# Side-chain replacements in a minibinder against a Bacteroidota acyltransferase

The starting design is a 91-residue minibinder that lays two helices against an acyltransferase from Bacteroidota. All structures and binding outcomes here are computed, and experiments might show something different.

Target sequence, possibly a single domain: MKKLIYLFFKSVGWEIIFPHEIPEKSVICFAPHTSNCDFVIGKLFSWSVGMQFSFLVKKSWFVFPLGYFFKAVGGIPIDRSKSNATVEQMIAEFEKHDRFHLVIAPEGTRSYVPAWKKGFYYIASGANVPIELAFIDYKKKQIGIGKLLYPSGNFSSDFSEIQQFYQNISPRYPEKYNPTIF

Starting binder: HILILLKIFKIFFKKMNEEFIKKLEEAIIKEKENLKKTRKEVEELEKAGPTTKAEKLQLDYKQFEAQDIQDSIKEDKEDLKKAKKIQKALA

Predicted starting complex, target first:
């Protein structure tokens, strides 16, 4: 399966960018995210490299039978009505597993936003895990994880490094993407 | 047989959407309560006049929490609007 999907990417001209070593636990920052096609390509990528990615789904979406579907594809229910914050809930989730990779699209929507949401950074910092900078570049036909970043505690410096990485990545719908993350 | 299956699927989908609407309405009510609480905490931190790096970071984090809940309410309201449109179409 892994080799078959890898060969599929190569046959359609897509390049997989995957680091030599991966951490056992991480927050995977995924941008730019401008189309539903991004999810399909991202899922194929996860299978090609043998990783299982988890992602947040609002608790209200866990109605029968959708709840079973979301759990099967790696969805983790989140409840923003609870007294403990989303960040605390995710730190606890990281503690439950020996291996755990949480994918977050910091844009929050597939539309243009003036600035990114910082939740991924607070979660990574609080759980003491690195951030993997994941991307899909439709112009270069590249998908993968291009950089590993350990939160330094200096938001300005860390976010500048993140912005520099994402600045020139070409999404499927460039008009829906703001490359200036601050 | 095919017509009976289609009628059963419509009834099932209608019930699933009704449950989704109920969950969204309940979530929005609770999220609004949580937002009020979180905003009050932000106001208290602002009134205390944070001066140290740790105090400023605590305020920044709490402001992020409030914004996160506010965004969630907005998204839930949009989902509720779509779900109610579907409910009307299935009536």
């Amino acid at each position: 399966m892994k080799k078959l999907i890898y060969l599929f990417f190569k046959s359609v001209g897509w390049e997989i960018i995957f680091p030599h070593e991966i951490p056992e636990k991480s927050v995977i920052c995924f941008a730019p995210h401008t189309s539903n096609c991004d999810f399909v390509i991202g899922k194929l990528f996860s299978w090609s490299v043998g990783m299982q990615f988890s992602f947040l789904v609002k608790k209200s979406w866990f109605v029968f039978p959708l709840g079973y579907f979301f759990k099967a594809v790696g969805g983790i229910p989140i409840d923003r009505s609870k007294s403990n914050a989303t960040v605390e809930q995710m730190i606890a989730e990281f503690e439950k597993h020996d291996r755990f990779h949480l994918v977050i699209a910091p844009e929050g929507t597939r539309s243009y936003v003036p600035a990114w949401k910082k939740g991924f950074y607070y979660i990574a910092s609080g759980a003491n895990v690195p951030i993997e900078l994941a991307f899909i570049d439709y112009k270069k036909k590249q998908i993968g994880i291009g950089k590993l970043l350990y939160p330094s505690g200096n938001f300005s410096s860390d976010f500048s490094e993140i912005q520099q990485f994402y600045q020139n990545i070409s999404p499927r719908y460039p008009e829906k993407y703001n490359p200036t993350i601050f | 047989h095919i017509l009976i299956l289609l009628k059963i699927f419509k009834i099932f989908f209608k019930k699933m959407n009704e449950e989704f609407i109920k969950k969204l309405e309940e979530a929005i009510i609770k999220e609004k309560e949580n937002l009020k609480k979180t905003r009050k905490e932000v106001e208290e931190l602002e009134k205390a006049g944070p001066t140290t790096k740790a105090e400023k970071l605590q305020l920044d984090y709490k402001q992020f929490e409030a914004q996160d809940i506010q965004d969630s309410i907005k998204e839930d309201k949009e989902d509720l609007k779509k779900a109610k449109k579907i409910q009307k179409a299935l009536a």

Binder helix 1 runs along the largely hydrophobic target stretch from S60 to L66 and reaches the target's R80–K82 loop. Helix 2 rests aromatic side chains on target Y122 and presents acidic ones to target K58, R80 and K117. Each step makes replacements in the running best binder.

## Step 1: N34Q+F64Y

Binder N34, in helix 1, hydrogen-bonds to the backbone of target R80 and K82, while binder F64, in helix 2, lies against target G119 and Y122. Predicted affinity increases, and both replacements are carried forward. Q34 now rests on target S81 and K82, and Y64 keeps the old ring's partners. Glutamine's reach or tyrosine's polar edge may fit better, but their effects cannot be separated.

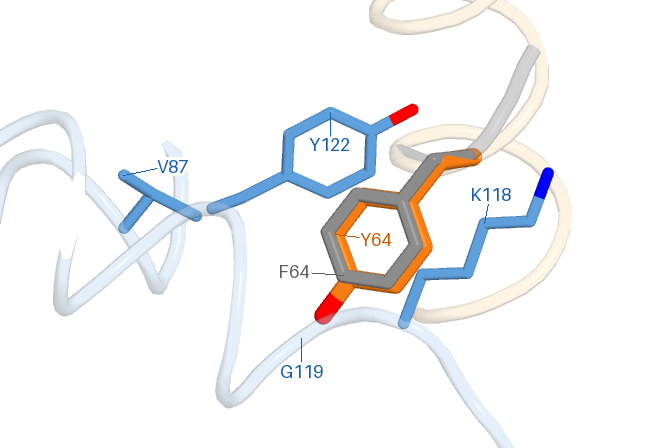
F64Y beside target V87, K118, G119 and Y122, with the old side chain gray, the new one orange and target residues blue. Dashes in these pictures mark polar contacts in a single prediction; only those that persist from model to model count as bonds in the text.

## Step 2: F20S+D68E

Binder F20 covers target S60 and W61; binder D68 forms a salt bridge with target R80 and a hydrogen bond with T86. The variant is a far poorer predicted binder and cannot be placed reliably. Serine probably sacrifices hydrophobic cover, and glutamate may overshoot the aspartate's partners.

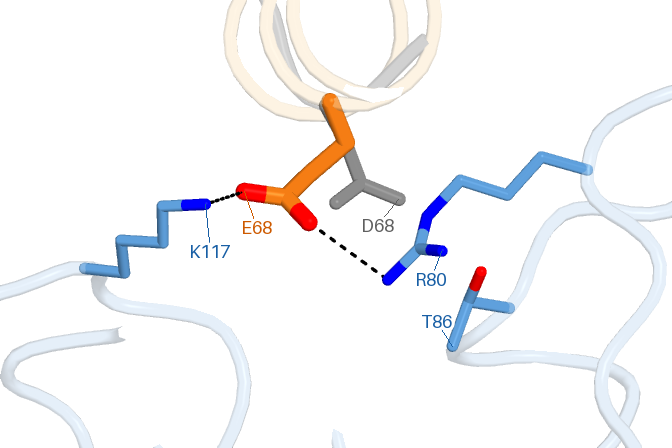
D68E with target R80, T86 and K117.

## Step 3: K30Q+S72P

Binder K30 grazes target S81, whereas binder S72 meets target R80 and hydrogen-bonds to K58 through both backbone and side chain. Predicted affinity decreases sharply, leaving no dependable binding geometry. Proline lacks the hydroxyl and likely distorts helix 2.

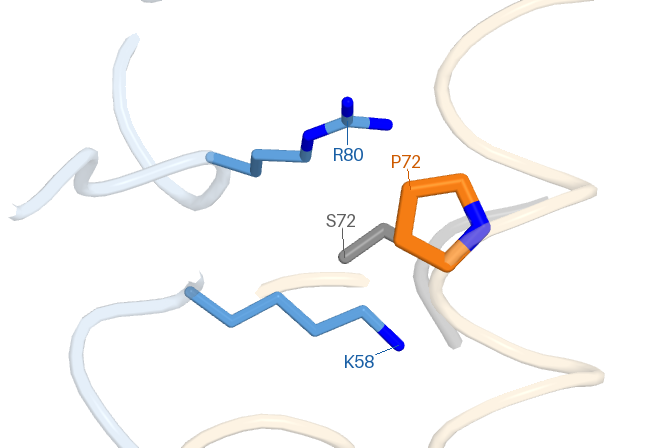
S72P with target K58 and R80.

## Step 4: A27Y+S72D

Binder A27 only brushes target S60, and binder S72 holds target K58. This pair comes out far behind in the prediction. D72 forms salt bridges with target K58 and R80, and Y27 reaches target S60, S81 and the R80 backbone, but binder M16, K23 and L24 lose contacts. The added bulk may displace helix 1.

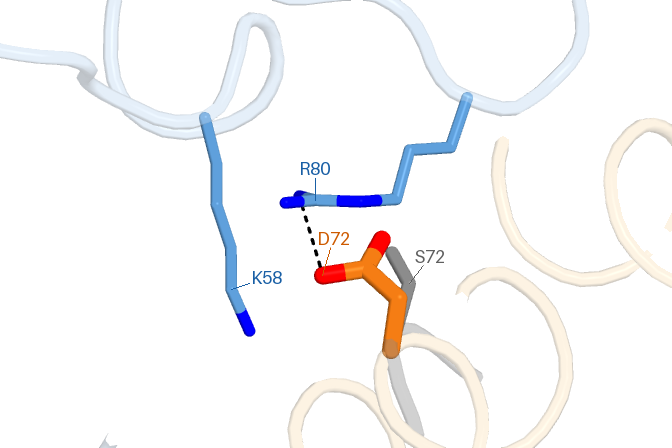
S72D with target K58 and R80.

## Step 5: F12M+F20I+K30T

In helix 1, F12 touches target F64 and P65, F20 covers target S60 and W61, and K30 skims target S81. Predicted affinity is essentially unchanged, so the running best stays. M12 has no lasting contact, I20 meets target W61 and V63, and T30 hydrogen-bonds to target S81. Gains and losses may cancel.

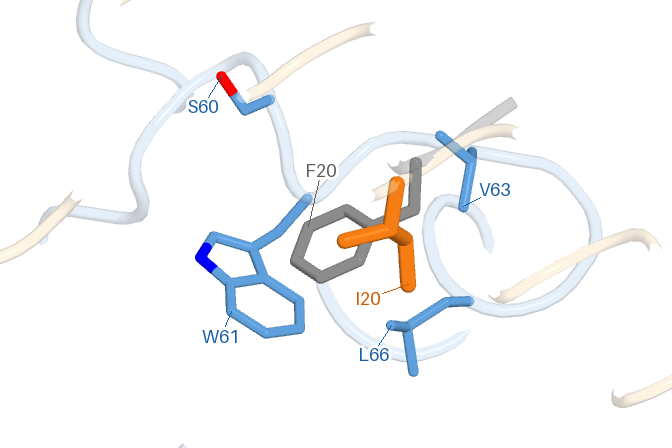
F20I with target S60, W61, V63 and L66.

## Step 6: F20I+K23N+S72E

Binder F20 and K23 share the target's S60, W61 and V63 patch, while binder S72 bonds to target K58. The result is expected to be a much weaker binder. I20 meets target W61 and V63, N23 bonds to the target S60 backbone, and E72 pairs with target K58 and R80. Binder Q34 leaves its loop, however, suggesting that the new salt bridges come at the cost of fit.

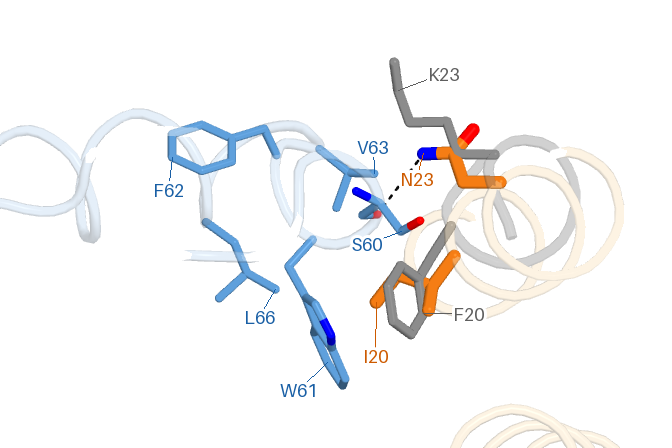
F20I+K23N with target S60, W61, F62, V63 and L66.

## Step 7: S72R+E75I+D76Y

All three binder residues engage target K58, the two acids through salt bridges. Replacing them is predicted to weaken binding greatly, and no trustworthy complex emerges. Removing two negative charges and adding a positive one probably clashes with this basic patch.

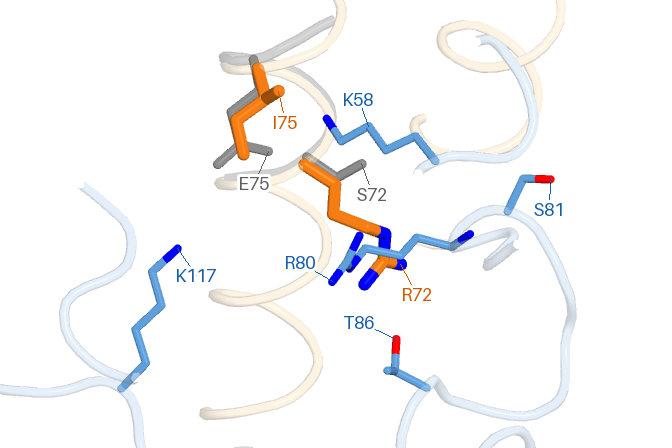
S72R+E75I, laid onto the earlier design's pose, with target K58, R80, S81, T86 and K117.

## Step 8: F12M+F20L

Binder F12 lies on target F64 and P65, and binder F20 on target S60 and W61. The variant comes out ahead in the prediction and becomes the running best. M12 makes no steady contact, L20 and binder D79 touch target W61, and binder K23 gains a backbone hydrogen bond to target S60. The smaller leucine may let its neighbors settle closer, though it is not tested alone.

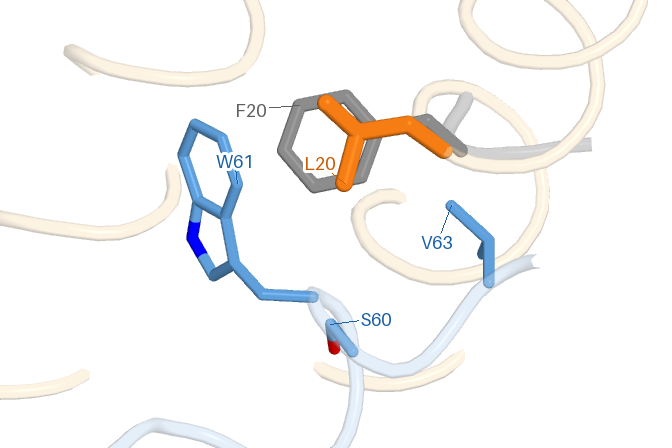
F20L with target S60, W61 and V63.

## Step 9: I2M+E65D

Binder I2 has no stable target partner, and binder E65 touches target A85. The prediction is about level, and neither replacement is kept. M2 stays unengaged and D65 still reaches A85, consistent with tolerant positions.

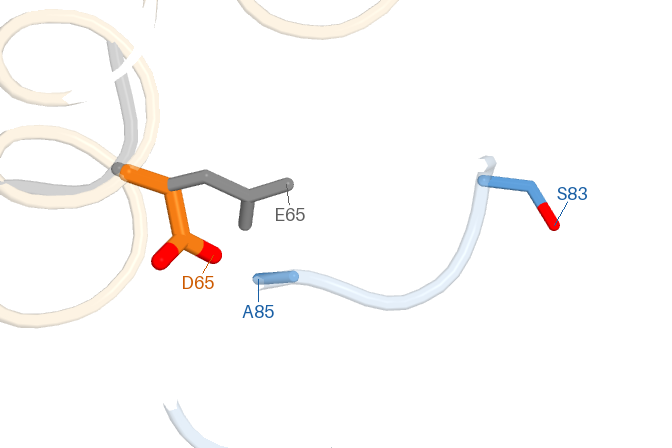
E65D with target S83 and A85.

## Step 10: E19D+K23P

Binder E19 leans on target V63, and the backbone of binder K23 bonds to target S60. Predicted affinity decreases. Both new residues retain their neighbors, but the hydrogen bond disappears. Proline, which has no backbone NH, may also strain helix 1.

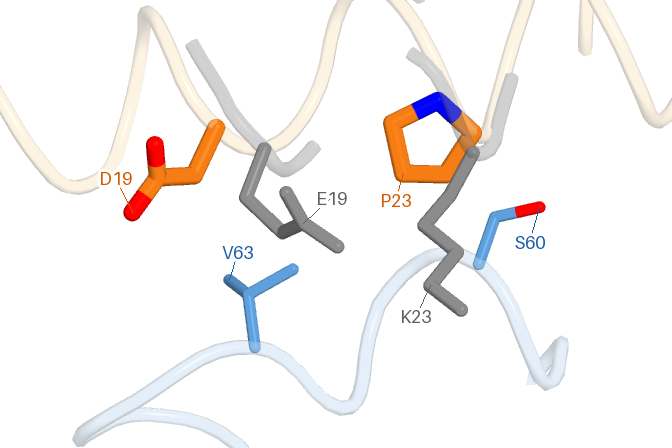
E19D+K23P with target S60 and V63.

## Step 11: E19A+E31K+Q34N

Binder E19 contacts target V63, while binder E31 and Q34 line the target loop at S81 and K82. These replacements give a much poorer predicted binder whose placement is uncertain. Lysine at 31 may be repelled by target R80 and K82, although the two shortened side chains could contribute.

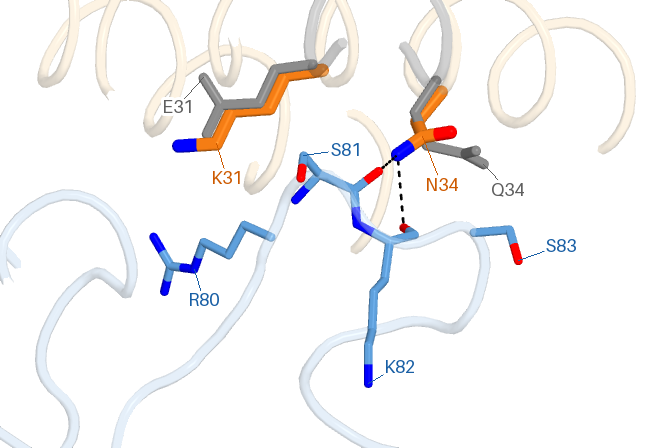
E31K+Q34N with target R80, S81, K82 and S83.

## Step 12: L20E+Q34A+Y61L

Binder L20 touches target W61, and binder Q34 touches target S81 and K82. Binder Y61 sits on target V87 and Y122 and hydrogen-bonds to E88. Predicted affinity decreases steeply, with no convincing arrangement of the chains. A charge against the tryptophan is one plausible cause, and lost loop contact another.

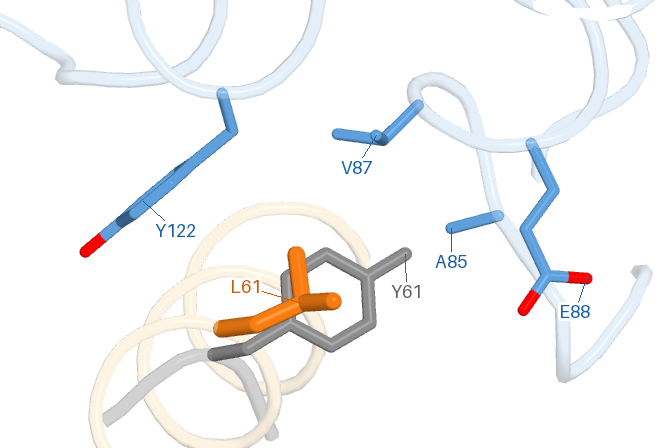
Y61L with target A85, V87, E88 and Y122.

## Step 13: K23I+E31D

Binder K23 bonds to target S60, and binder E31 rests on target S81. A far weaker binder is expected, and its position is unresolved. Branched isoleucine may fit badly beside S60, or aspartate may fall short of the loop.

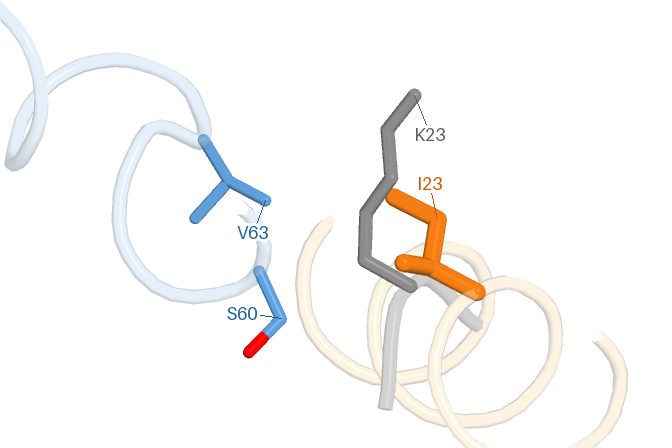
K23I with target S60 and V63.

## Step 14: K23N+L24R

Binder K23 and L24 both lie against target S60. The pair comes out behind in the prediction. N23 bonds to the S60 backbone, and R24 reaches target W61 while binder D79 loses it. Arginine may crowd the tryptophan's surroundings.

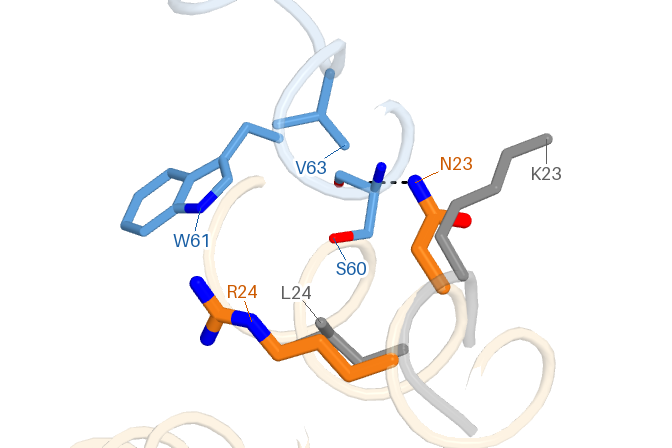
K23N+L24R with target S60, W61 and V63.

## Step 15: L20M+K23I+E65N

Binder L20, K23 and E65 contact target W61, S60 and A85, respectively. The replacements are predicted to weaken binding substantially. M20 adds target V63, but I23 lacks the bond to S60, N65 hardly reaches A85, and binder S72 loses its hydrogen bonds to target K58. A disturbance near S60 may spread to helix 2.

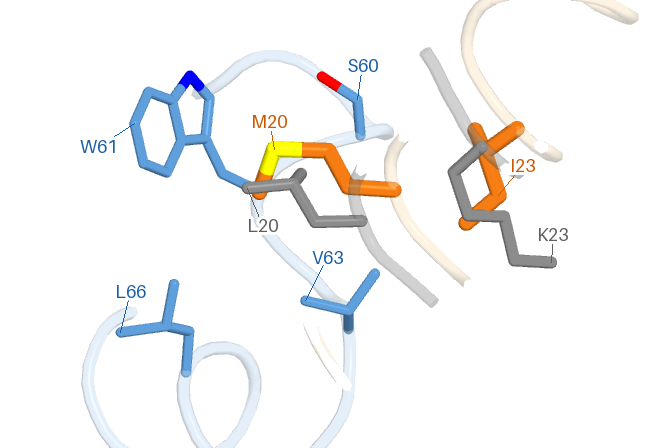
L20M+K23I with target S60, W61, V63 and L66.

## Step 16: M16F+E19L

Binder M16 nestles against target P65 and L66, and binder E19 against target V63. The variant is a poorer predicted binder. F16 touches target V63, F64 and L66, and L19 keeps V63, but binder K23 loses its bond to target S60. The rigid ring may shift helix 1.

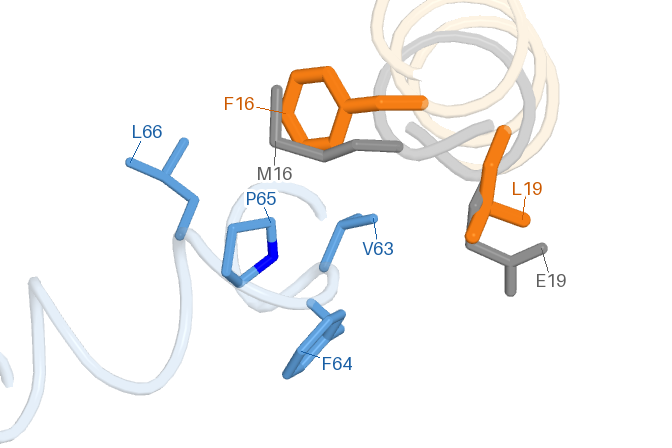
M16F+E19L with target V63, F64, P65 and L66.

## Step 17: K30G+Y61L+E65D

Binder K30 grazes target S81, binder Y61 engages target V87, E88 and Y122, and binder E65 touches target A85. Predicted affinity increases, and all three are kept. L61 retains only Y122, while G30 and D65 keep the earlier contacts. Binder Y64 gains target V87, and binder E31 gains target R80. Smaller side chains may allow closer seating, though no single replacement can be credited.

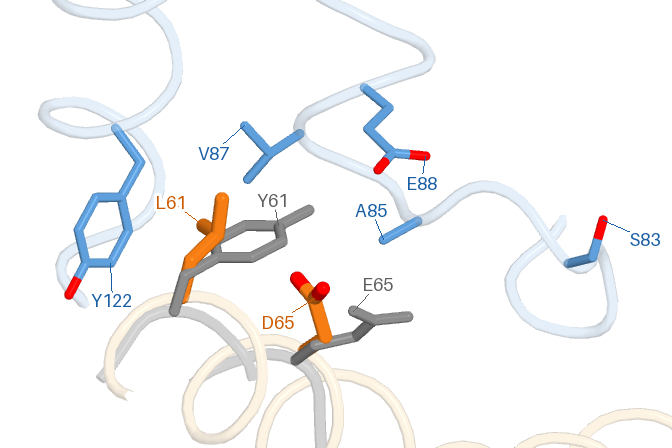
Y61L+E65D with target S83, A85, V87, E88 and Y122.

## The final design

The best design overall carries F12M+F20L+K30G+N34Q+Y61L+F64Y+E65D, from steps 1, 8 and 17. It is a far better predicted binder than the start, with a confidently modelled interface.

Final binder: HILILLKIFKIMFKKMNEELIKKLEEAIIGEKEQLKKTRKEVEELEKAGPTTKAEKLQLDLKQYDAQDIQDSIKEDKEDLKKAKKIQKALA

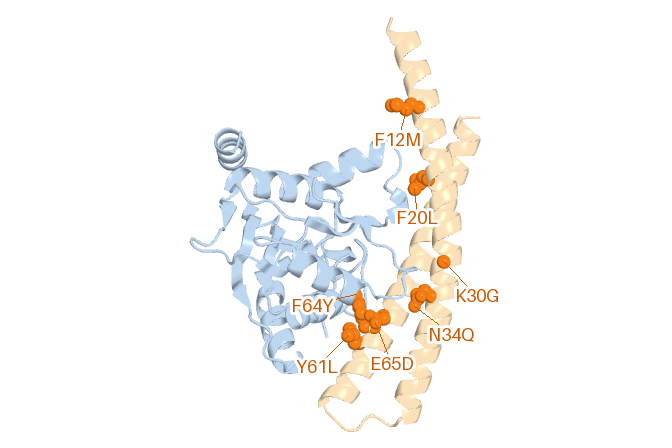
The final complex, with the target pale blue, the binder pale orange and side chains that differ from the start as orange spheres.

## What this target wants

On binder helix 2, the predictions favor acids at 68, 71, 75 and 76 facing target R80, K117 and K58, around a small hydrogen-bonding serine at 72. Binder L57, L61 and Y64 supply hydrophobic cover for target F155, Y122 and V87.

On helix 1, they favor moderately sized hydrophobic residues, M16, L20 and L24, along target S60–L66, with binder K23 bonded to S60. Long polar side chains, binder E31 and Q34, suit the target's R80–K82 loop. An aromatic ring at binder position 12 appears dispensable.

Because replacements come in groups, the cautions are inferences. The predictions disfavor proline within the helices, polar residues at binder position 20, extra bulk at 16 or 27, and positive charge facing the target's basic residues. Every variant that replaces binder K23 or S72 falls behind in the prediction, even when it gains salt bridges.